# Fitting a minibinder to the ATP synthase epsilon chain

The starting design is a helical minibinder of 66 residues. It lays its second and third helices across a face, made mostly of strands, of the epsilon chain of bacterial ATP synthase.

Target sequence: MSVLRVEVVAAEGIAWEGDALSVIARTTEGDIGVLPNHEPMLASLLPCAAEVLTTDGNREVVVLDGGFISVADNRVSLLSPGARIAAEIDLKAAEHELVAAEKRLNAGEIDDETRHHFLRAQAQVKAARMAQGH

Starting binder sequence: MSPIEELREKIKEKVEYYKNNPGNPRVEVARLILEFYMEYGEDFLEDLKEFHKEINEILREYEEER

Modelled complex:
């Protein structure tokens, strides 16, 4: 049987779990796609809109506020200090946050916190748009 | 005791607890790993890569014994 068992775990508990055909996430080394029988790996995550293609053919999207991805034995764990399901994200609020984050970057102050905030804001807008069919 | 040694001991405790109690150690182990990551940062994650295979073996053995 070639499916993945996926869990998204945040500080407060499981944000999402289920069986999947694939997982897409953004690591500090680049974007990664995990399919069944992927070799064991552990990698740091950037803030991103992780995509889980379920065995039902649905695409579940979860915003991760950094953390890491652990892959082994057809299991994928996305472990993050904060996770939000795309359907729970207010698109207008996410767009306003992104504008604010872009303004800070355009002001030329590039530090880790500003970059992290920008990536999270991007992920939130992307996830909210995907959930609304945009 | 190093963070990795402390984590190993805590993982073994969680798995041992669930041998005689209802529940699934995988979520608790995942939360514990996340807790250590948040405490010690990215340098811990590099150390965790060497330990990753051992963690998965411990969990696999638990599941095979149930």
């Amino acid at each position: 049987m070639s499916v993945l068992r996926v869990e998204v775990v945040a500080a407060e508990g499981i944000a999402w779990e289920g069986d999947a055909l694939s997982v897409i996430a953004r690591t500090t080394e680049g974007d990664i796609g995990v399919l069944p029988n992927h070799e064991p790996m552990l990698a740091s995550l950037l803030p991103c809109a992780a995509e889980v293609l379920t065995t039902d053919g649905n695409r579940e999207v979860v915003v991760l506020d950094g953390g890491f991805i652990s892959v082994a034995d057809n299991r994928v764990s996305l472990l993050s200090p904060g996770a939000r399901i795309a359907a729970e994200i207010d698109l207008k609020a996410a767009e306003h946050e992104l504008v604010a984050a872009e303004k800070r970057l355009n002001a030329g102050e590039i530090d880790d916190e500003t970059r992290h905030h920008f990536l999270r804001a991007q992920a939130q807008v992307k996830a909210a748009r995907m959930a609304q069919g945009h | 005791m190093s963070p990795i040694e402390e984590l190993r001991e805590k993982i073994k405790e969680k798995v041992e607890y669930y041998k005689n109690n209802p529940g699934n150690p995988r979520v608790e182990v995942a939360r514990l790993i996340l807790e250590f990551y948040m405490e010690y940062g990215e340098d811990f994650l590099e150390d965790l890569k060497e330990f990753h295979k051992e963690i998965n073996e411990i969990l696999r053995e638990y599941e095979e014994e149930r």

On the binder's second helix, Ile33, Leu34, Tyr37 and Met38 cover a largely nonpolar patch that includes the target's Ala10, Phe68, Leu79 and Pro81. On the third, Leu45, Leu48, Lys49 and His52 gather around the target's Leu42, while Arg60 and Glu63 form salt bridges with the target's Asp73 and Arg75.

Every structure here is a prediction, and every verdict on binding is computed from those structures, not measured. Each mutant is built on the running best and compared with it. Mutations are always in the binder, and the residues they are said to touch belong to the target.

## Around the target's Leu42 and Val9

The binder's Lys49, on the third helix, rests against Leu42. What happens when Lys49Ala cuts it back to a methyl group?

Predicted binding is much weaker, and the starting design stays. The mutant cannot be placed on the target with confidence, so its contacts are unknown. Lysine has a long nonpolar stem beneath its charge, and alanine is probably too small to replace that stem against Leu42.

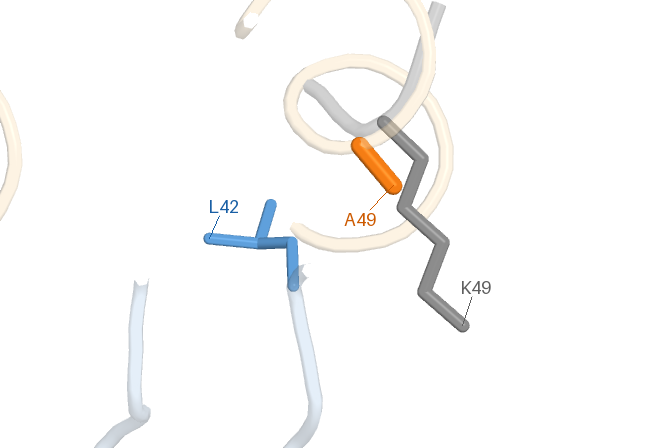
Lys49Ala beside the target's Leu42, overlaid on the earlier design's pose, with the old side chain in gray, the new one in orange and target residues in blue. These views use one predicted model apiece and draw its polar contacts as dashes; the discussion ignores those that don't recur across predictions.

Ala30, on the second helix, only grazes Glu7, Val9 and Leu79, and Arg66, at the binder's tail, has no lasting contact. How does a mutant with Ala30Leu and Arg66Asn fare?

The modelled interaction gets stronger, making this the running best. Leu30 settles against Val9, Ser77 and Leu79, and nearby Arg26 gains a salt bridge to Glu7 and a hydrogen bond to Ser77. Asn66 stays off the target. Leucine filling a gap over the strands is the likelier cause, although the two mutations are not tested apart.

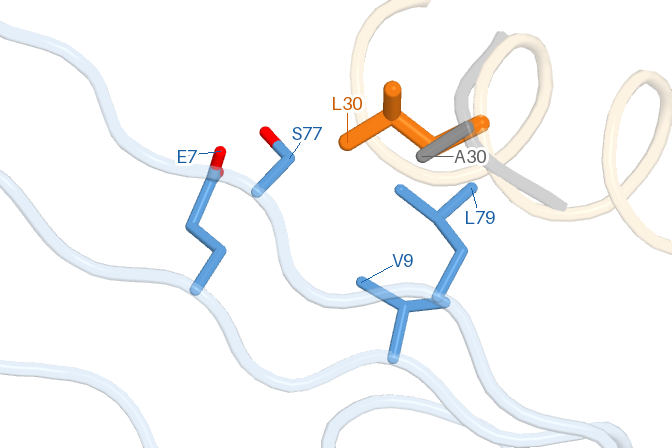
Ala30Leu with the target's Glu7, Val9, Ser77 and Leu79.

Val27 touches Ile14, Glu35 has no regular partner, and Leu45 lies on Leu42, Ser44 and Phe68. What comes of combining Val27Leu, Glu35Ala and Leu45Phe?

Predicted binding is stronger, and all three are carried forward. Leu27 now meets Val9, Phe45 adds Ala43 to the leucine's contacts, and Ala35 remains out of contact. The larger side chains may cover more nonpolar surface, but no single mutation can take the credit.

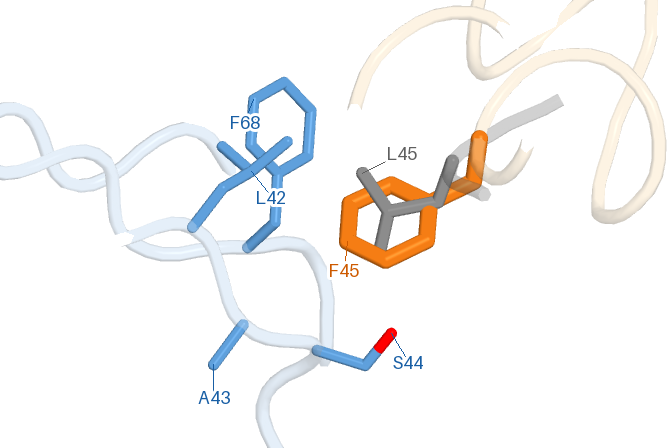
Leu45Phe with the target's Leu42, Ala43, Ser44 and Phe68.

## The charged edge at the target's Glu7 and Arg75

The binder's Arg26 pairs with Glu7 and hydrogen-bonds to Ser77, yet it also leans on Arg75, which shares its positive charge. Is Arg26Leu a good trade?

The modelled interaction gets weaker, so arginine stays. Leu26 still touches Arg75 but has no contact with Glu7 or Ser77. Removing the repulsion apparently does not make up for the lost polar bonds in this setting.

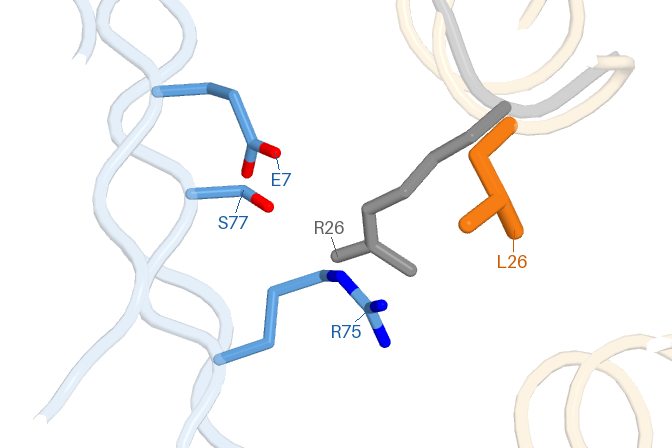
Arg26Leu with the target's Glu7, Arg75 and Ser77.

Near the end of the third helix, Glu63 forms a salt bridge with that same Arg75. What does shortening it through Glu63Asp do?

Predicted binding is essentially unchanged, and the running best keeps its glutamate. Asp63 lies against Arg75 and preserves the salt bridge, which suggests that either acid can serve as long as it reaches.

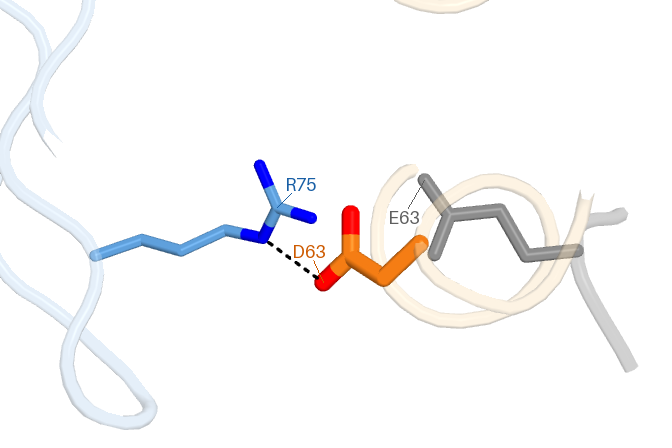
Glu63Asp with the target's Arg75, the old binder overlaid on the new pose.

## The nonpolar patch at the target's Phe68 and Leu79

Leu27 touches Val9, Tyr37 lies over Gly67 and Phe68, and Phe45 spans Leu42, Ala43, Ser44 and Phe68. How does the interface respond to Leu27Val, Tyr37Ile and Phe45Met together?

The modelled interaction gets far weaker, and the mutant is set aside. Val27 returns to Ile14, Ile37 loses Gly67, and Met45 loses Ser44. The binder's Leu48 also comes away from Phe68. Glycine leaves room for a flat ring to lie close, so losing the tyrosine is a plausible cause, though the other mutations may contribute.

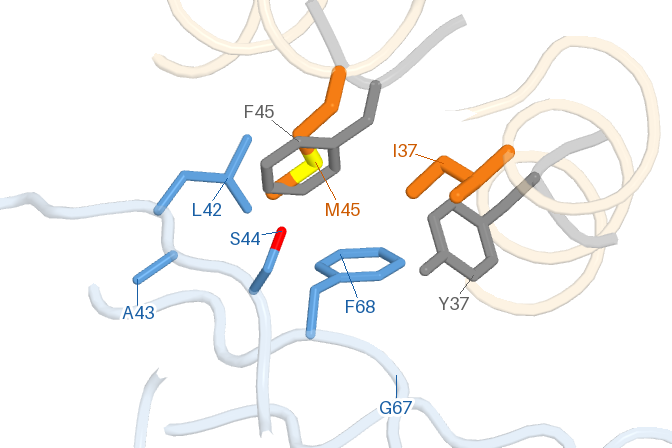
Phe45Met and Tyr37Ile with the target's Leu42, Ala43, Ser44, Gly67 and Phe68.

Leu34 sits on Ala10, Leu79 and Ser80. Farther back along the helix, Leu27 meets Val9 and Arg26 reaches Glu7, Arg75 and Ser77. What follows from Arg26Ala, Leu27Phe and Leu34Tyr?

Predicted binding is far weaker, with no reliable placement of the binder, and none of these is kept. Alanine cannot make the arginine's polar bonds, and the rings may crowd the helix off the strands, but without a trustworthy structure this is conjecture.

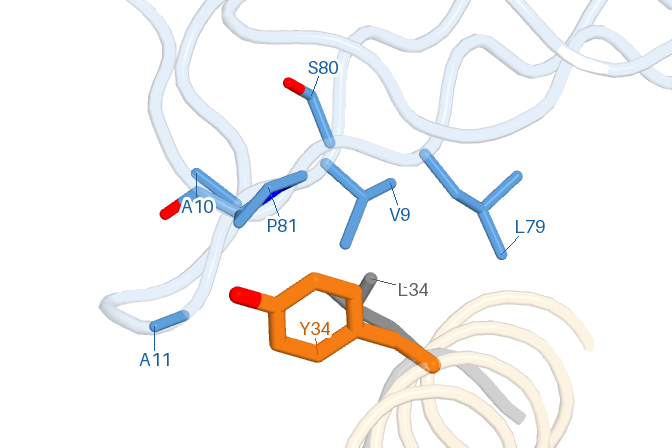
Leu34Tyr with the target's Val9, Ala10, Ala11, Leu79, Ser80 and Pro81.

The binder's Ile33 rests on the ring of Phe68. Does Ile33Met, which swaps a branched side chain for a straight one, make a difference?

The modelled interaction gets stronger, and Met33 joins the running best. It touches the same Phe68, while Arg26 loses its packing against Glu7 but keeps the salt bridge. These contacts do not explain the gain. Perhaps the flexible, sulfur-containing chain fits the aromatic ring more closely.

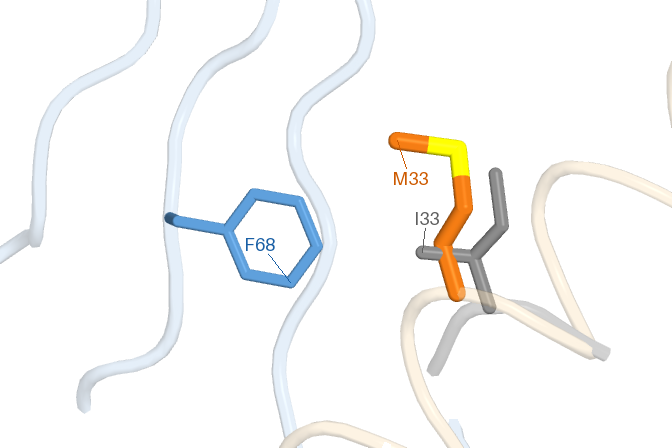
Ile33Met with the target's Phe68.

On the third helix, Phe45 covers Leu42, Ala43, Ser44 and Phe68, whereas Glu50 and Ile55 have no consistent contacts. What is the effect of Phe45Leu, Glu50Ala and Ile55Leu?

Predicted binding is stronger, so this mutant becomes the running best. Leu45 gives up Ala43, and neither Ala50 nor Leu55 engages the target. Elsewhere, Met38 reaches Ala11, Glu42 hydrogen-bonds to Ser44, and His52 meets Pro40. The binder may be seating itself better, perhaps helped by alanine and leucine, which both favor helices. Position 45 has now changed in both directions within improving mutants, so neither result shows which side chain is preferable.

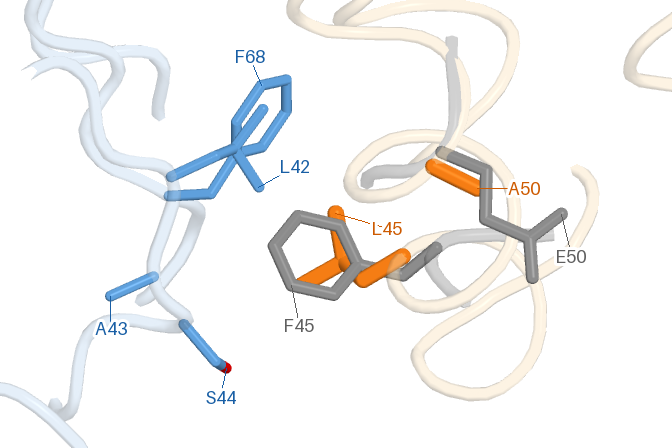
Phe45Leu and Glu50Ala, with the target's Leu42, Ala43, Ser44 and Phe68.

Leu34 contacts Ala10, Leu79 and Ser80, Tyr37 covers Gly67, Phe68 and Pro81, and Lys49 lies on Leu42. Where do Leu34Ala, Tyr37Leu and Lys49Arg lead?

They make the modelled interaction much weaker and are dropped. Ala34 keeps only Leu79 and Leu37 only Phe68, while Leu30, Met38 and Leu45 lose Val9, Ala11 and Ser44 respectively. Arg49 still touches Leu42, adding a hydrogen bond to its backbone and a salt bridge to Glu29. Those new polar bonds seem unable to offset the thinner packing in the middle.

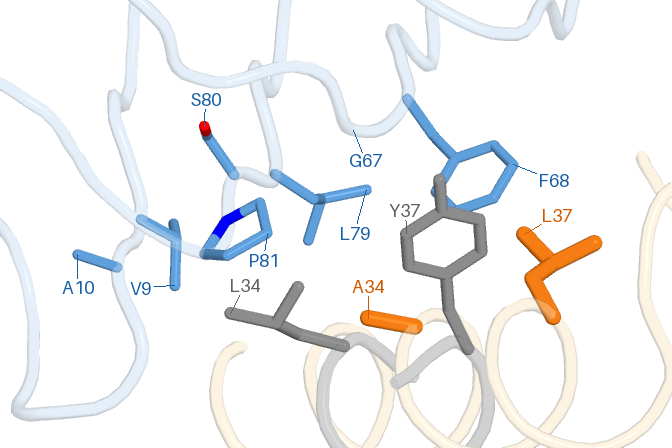
Leu34Ala and Tyr37Leu with the target's Val9, Ala10, Gly67, Phe68, Leu79, Ser80 and Pro81.

## Along the target's Val9, Ser77 and Arg75

Arg26 bonds to Glu7 and Ser77 beside Arg75, Leu27 now touches both Val9 and Ile14, and Arg31 just brushes Val9 and the loop from Ala11 to Gly13. What about Arg26Met, Leu27Gly and Arg31Ile?

Predicted binding stays about level, and the running best is retained. Met26 touches only Arg75, Gly27 scarcely reaches Ile14, and Ile31 grazes Val9. The contacts do not explain why these losses cost so little. Evidently the bonds made by Arg26 are dispensable in some combinations, even though leucine alone is a poorer substitute.

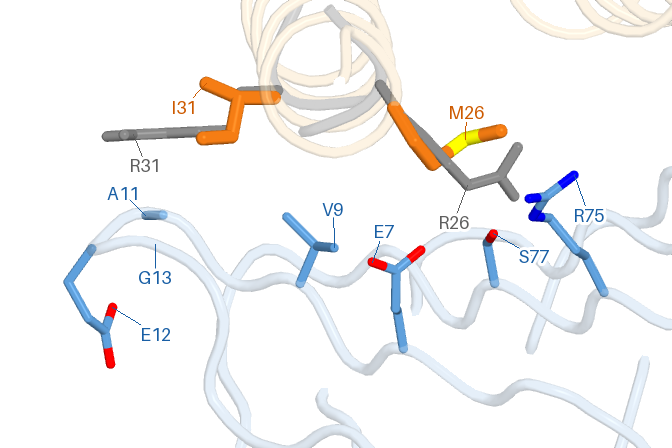
Arg26Met and Arg31Ile with the target's Glu7, Val9, Ala11, Glu12, Gly13, Arg75 and Ser77.

Leu30 nestles among Glu7, Val9, Ser77 and Leu79, and Asn56, on the third helix, touches Ala72. What happens when Leu30Tyr and Asn56Gln enlarge both?

The modelled interaction gets weaker, so neither is adopted. Gln56 still meets Ala72, but Tyr30 loses Glu7 and Val9, and Arg26 loses its bonds to Glu7 and Ser77. The ring probably fits the site poorly and disturbs its neighbor, although an effect of glutamine cannot be excluded.

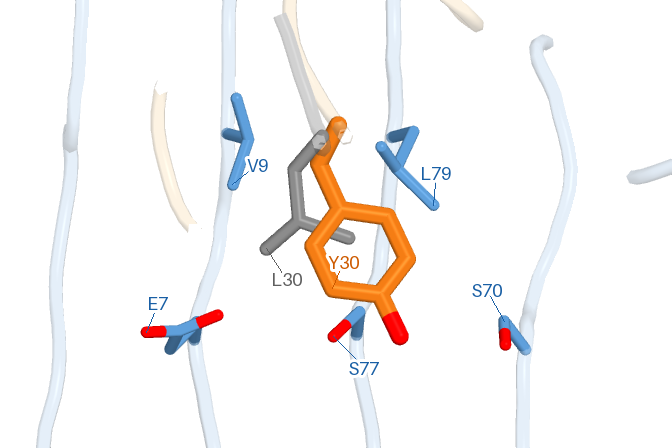
Leu30Tyr with the target's Glu7, Val9, Ser70, Ser77 and Leu79.

Glu63 still holds its salt bridge to Arg75. How does Glu63His, polar but mostly uncharged, compare?

Predicted binding is weaker, and glutamate remains. His63 lies against Asp73 and Arg75 and hydrogen-bonds to the latter, while Arg26 regains its packing on Glu7. Since aspartate holds level here, the missing negative charge is the likely reason, and the extra contacts do not replace it.

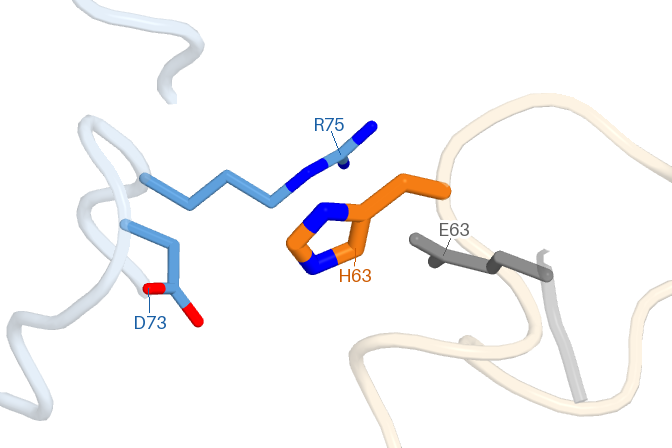
Glu63His with the target's Asp73 and Arg75, the old binder overlaid on the new pose.

Leu30 touches Glu7, Val9, Ser77 and Leu79, Leu34 touches Ala10, Leu79 and Ser80, and Glu63 pairs with Arg75. What do the chemically similar replacements Leu30Ile, Leu34Ile and Glu63Asp bring?

The modelled interaction gets much weaker, leaving the running best as it is. Ile30 loses Glu7 and Ser77, Ile34 trades Ser80 for Val9, and Asp63 no longer holds on to the target. Aspartate alone was tolerated earlier, which points to the isoleucines. Their branching next to the backbone may shift the binder until the shorter acid falls out of reach.

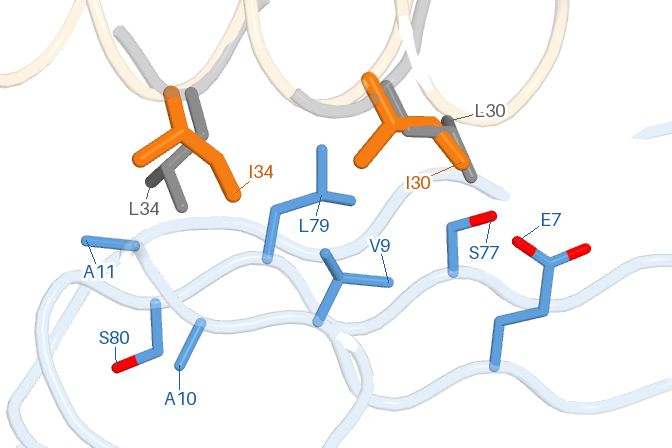
Leu34Ile and Leu30Ile with the target's Glu7, Val9, Ala10, Ala11, Ser77, Leu79 and Ser80.

His52 lies on Pro40, Met41 and Leu42 and hydrogen-bonds to Ser70. On the second helix, Leu27 covers Val9 and Ile14, and Leu34 covers Ala10, Leu79 and Ser80. How does a mutant with Leu27Lys, Leu34Phe and His52Leu do?

Its predicted binding is far weaker, no dependable pose emerges, and it is discarded. A charge beside nonpolar residues, extra bulk at position 34 and the loss of a hydrogen-bonding side chain could each contribute, but they cannot be told apart.

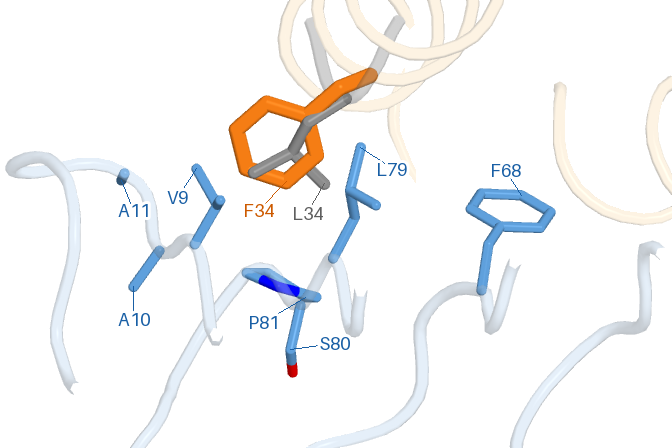
Leu34Phe with the target's Val9, Ala10, Ala11, Phe68, Leu79, Ser80 and Pro81.

Leu27 and Leu30 both rest on Val9, the former also reaching Ile14 and the latter Glu7, Ser77 and Leu79. What if Leu27Val shrinks one while Leu30Phe enlarges the other?

The modelled interaction gets weaker, and both leucines stay. Val27 keeps only Ile14, and Phe30 leaves Glu7 and Val9 for Ser70. Arg31 gains a hydrogen bond to the Ala11 backbone and Tyr37 one to Ser44, but Met38 loses Ala11 and Leu45 loses Phe68. As with tyrosine, a ring at position 30 appears to unsettle the fit around it.

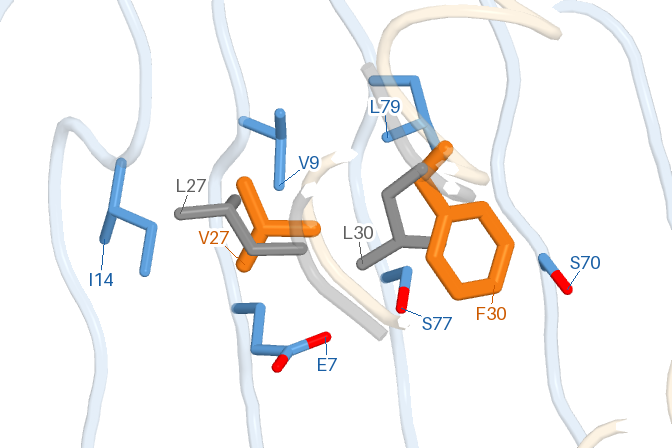
Leu30Phe and Leu27Val with the target's Glu7, Val9, Ile14, Ser70, Ser77 and Leu79.

## From the target's Leu42 across to Pro81

The binder's Lys49 continues to lean on Leu42. What does Lys49Val, shorter and uncharged, do there?

Predicted binding is much the same, and lysine is kept. Val49 maintains the contact with Leu42. Set beside the alanine mutant, made in an earlier design, this suggests that the position needs some nonpolar bulk more than it needs a charge.

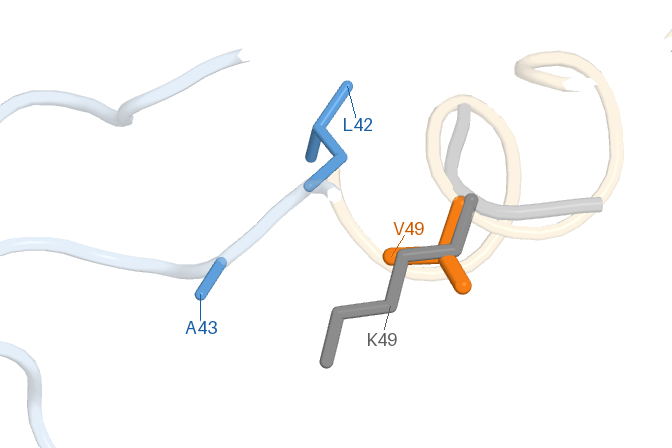
Lys49Val with the target's Leu42 and Ala43.

Leu45 sits against Leu42, Ser44 and Phe68. How does Leu45Met fare by itself?

The modelled interaction holds steady, so the running best is unchanged. Met45 loses Ser44 but keeps Leu42 and Phe68, probably the contacts that matter most. This also makes methionine a less likely cause of the earlier drop, when it came with Leu27Val and Tyr37Ile.

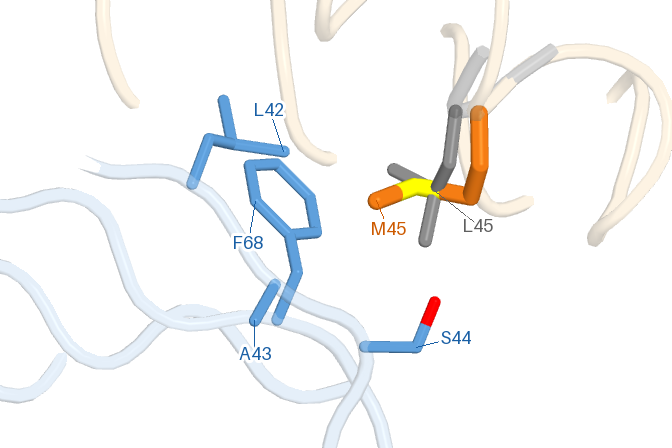
Leu45Met with the target's Leu42, Ala43, Ser44 and Phe68.

Leu34 lies on Ala10, Leu79 and Ser80, Tyr37 on Gly67, Phe68 and Pro81, and Glu63 pairs with Arg75. What results from Leu34Phe, Tyr37Phe and Glu63Ile?

Predicted binding is much weaker, and the mutant is not taken up. Phe34 leaves Ala10 and spreads onto Gly67, Phe68 and Pro81, Phe37 keeps only Phe68, and Ile63 has no stable contact. Arg26 abandons Glu7 and Ser77 for Asp73, Asn24 hydrogen-bonds to Glu7, and Leu30 moves from Val9 to Ser70. The ring at position 34 may be taking its neighbor's space and displacing the helix, with the lost salt bridge at position 63 adding to the cost.

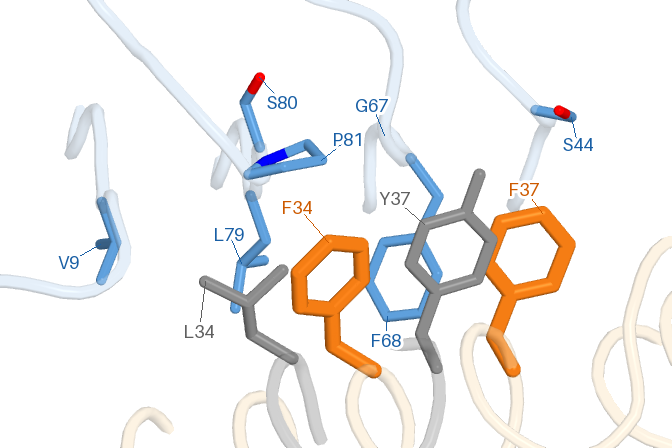
Leu34Phe and Tyr37Phe with the target's Val9, Ser44, Gly67, Phe68, Leu79, Ser80 and Pro81.

## What the target wants from a binder

The best design overall carries Val27Leu, Ala30Leu, Ile33Met, Glu35Ala, Glu50Ala, Ile55Leu and Arg66Asn, with position 45 back at leucine. Its predicted binding is far stronger than that of the starting design, and its interface is modelled with confidence.

Final binder sequence: MSPIEELREKIKEKVEYYKNNPGNPRLEVLRLMLAFYMEYGEDFLEDLKAFHKELNEILREYEEEN

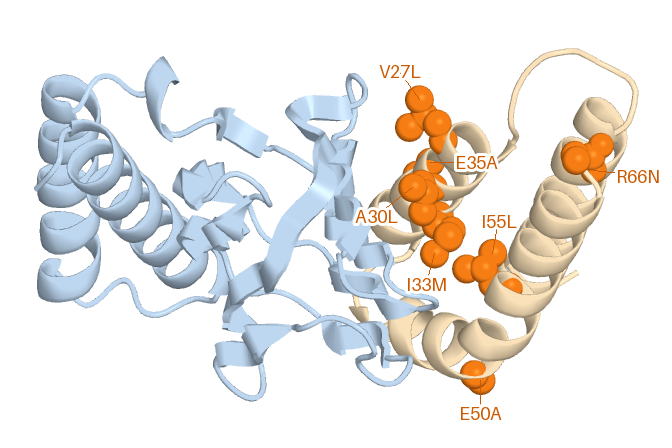
The whole final complex, with the target in pale blue, the binder in pale orange and side chains that differ from the start as orange spheres.

The predictions favor a closely fitted nonpolar center on the binder's second helix: leucine at 30 over the target's Val9 and Leu79, methionine at 33 against Phe68, leucine at 34 on Ala10 and Leu79, and tyrosine at 37 across Gly67, Phe68 and Pro81. Every mutant that replaces Leu34 or Tyr37 has much weaker predicted binding, although each carries other mutations too.

Around the target's Leu42, the predictions allow more freedom. Leucine or methionine serves at binder position 45, and lysine or valine at 49. The binder's Leu48 and His52 complete this patch, with His52 hydrogen-bonding to Ser70, though neither is tested alone.

At the edge, the predictions favor an acid at position 63 facing the target's Arg75 and, less strictly, arginine at 26 reaching Glu7 and Ser77. They argue against alanine at 49, against rings or isoleucine at 30 and 34, and against giving up central packing for new polar contacts at the rim.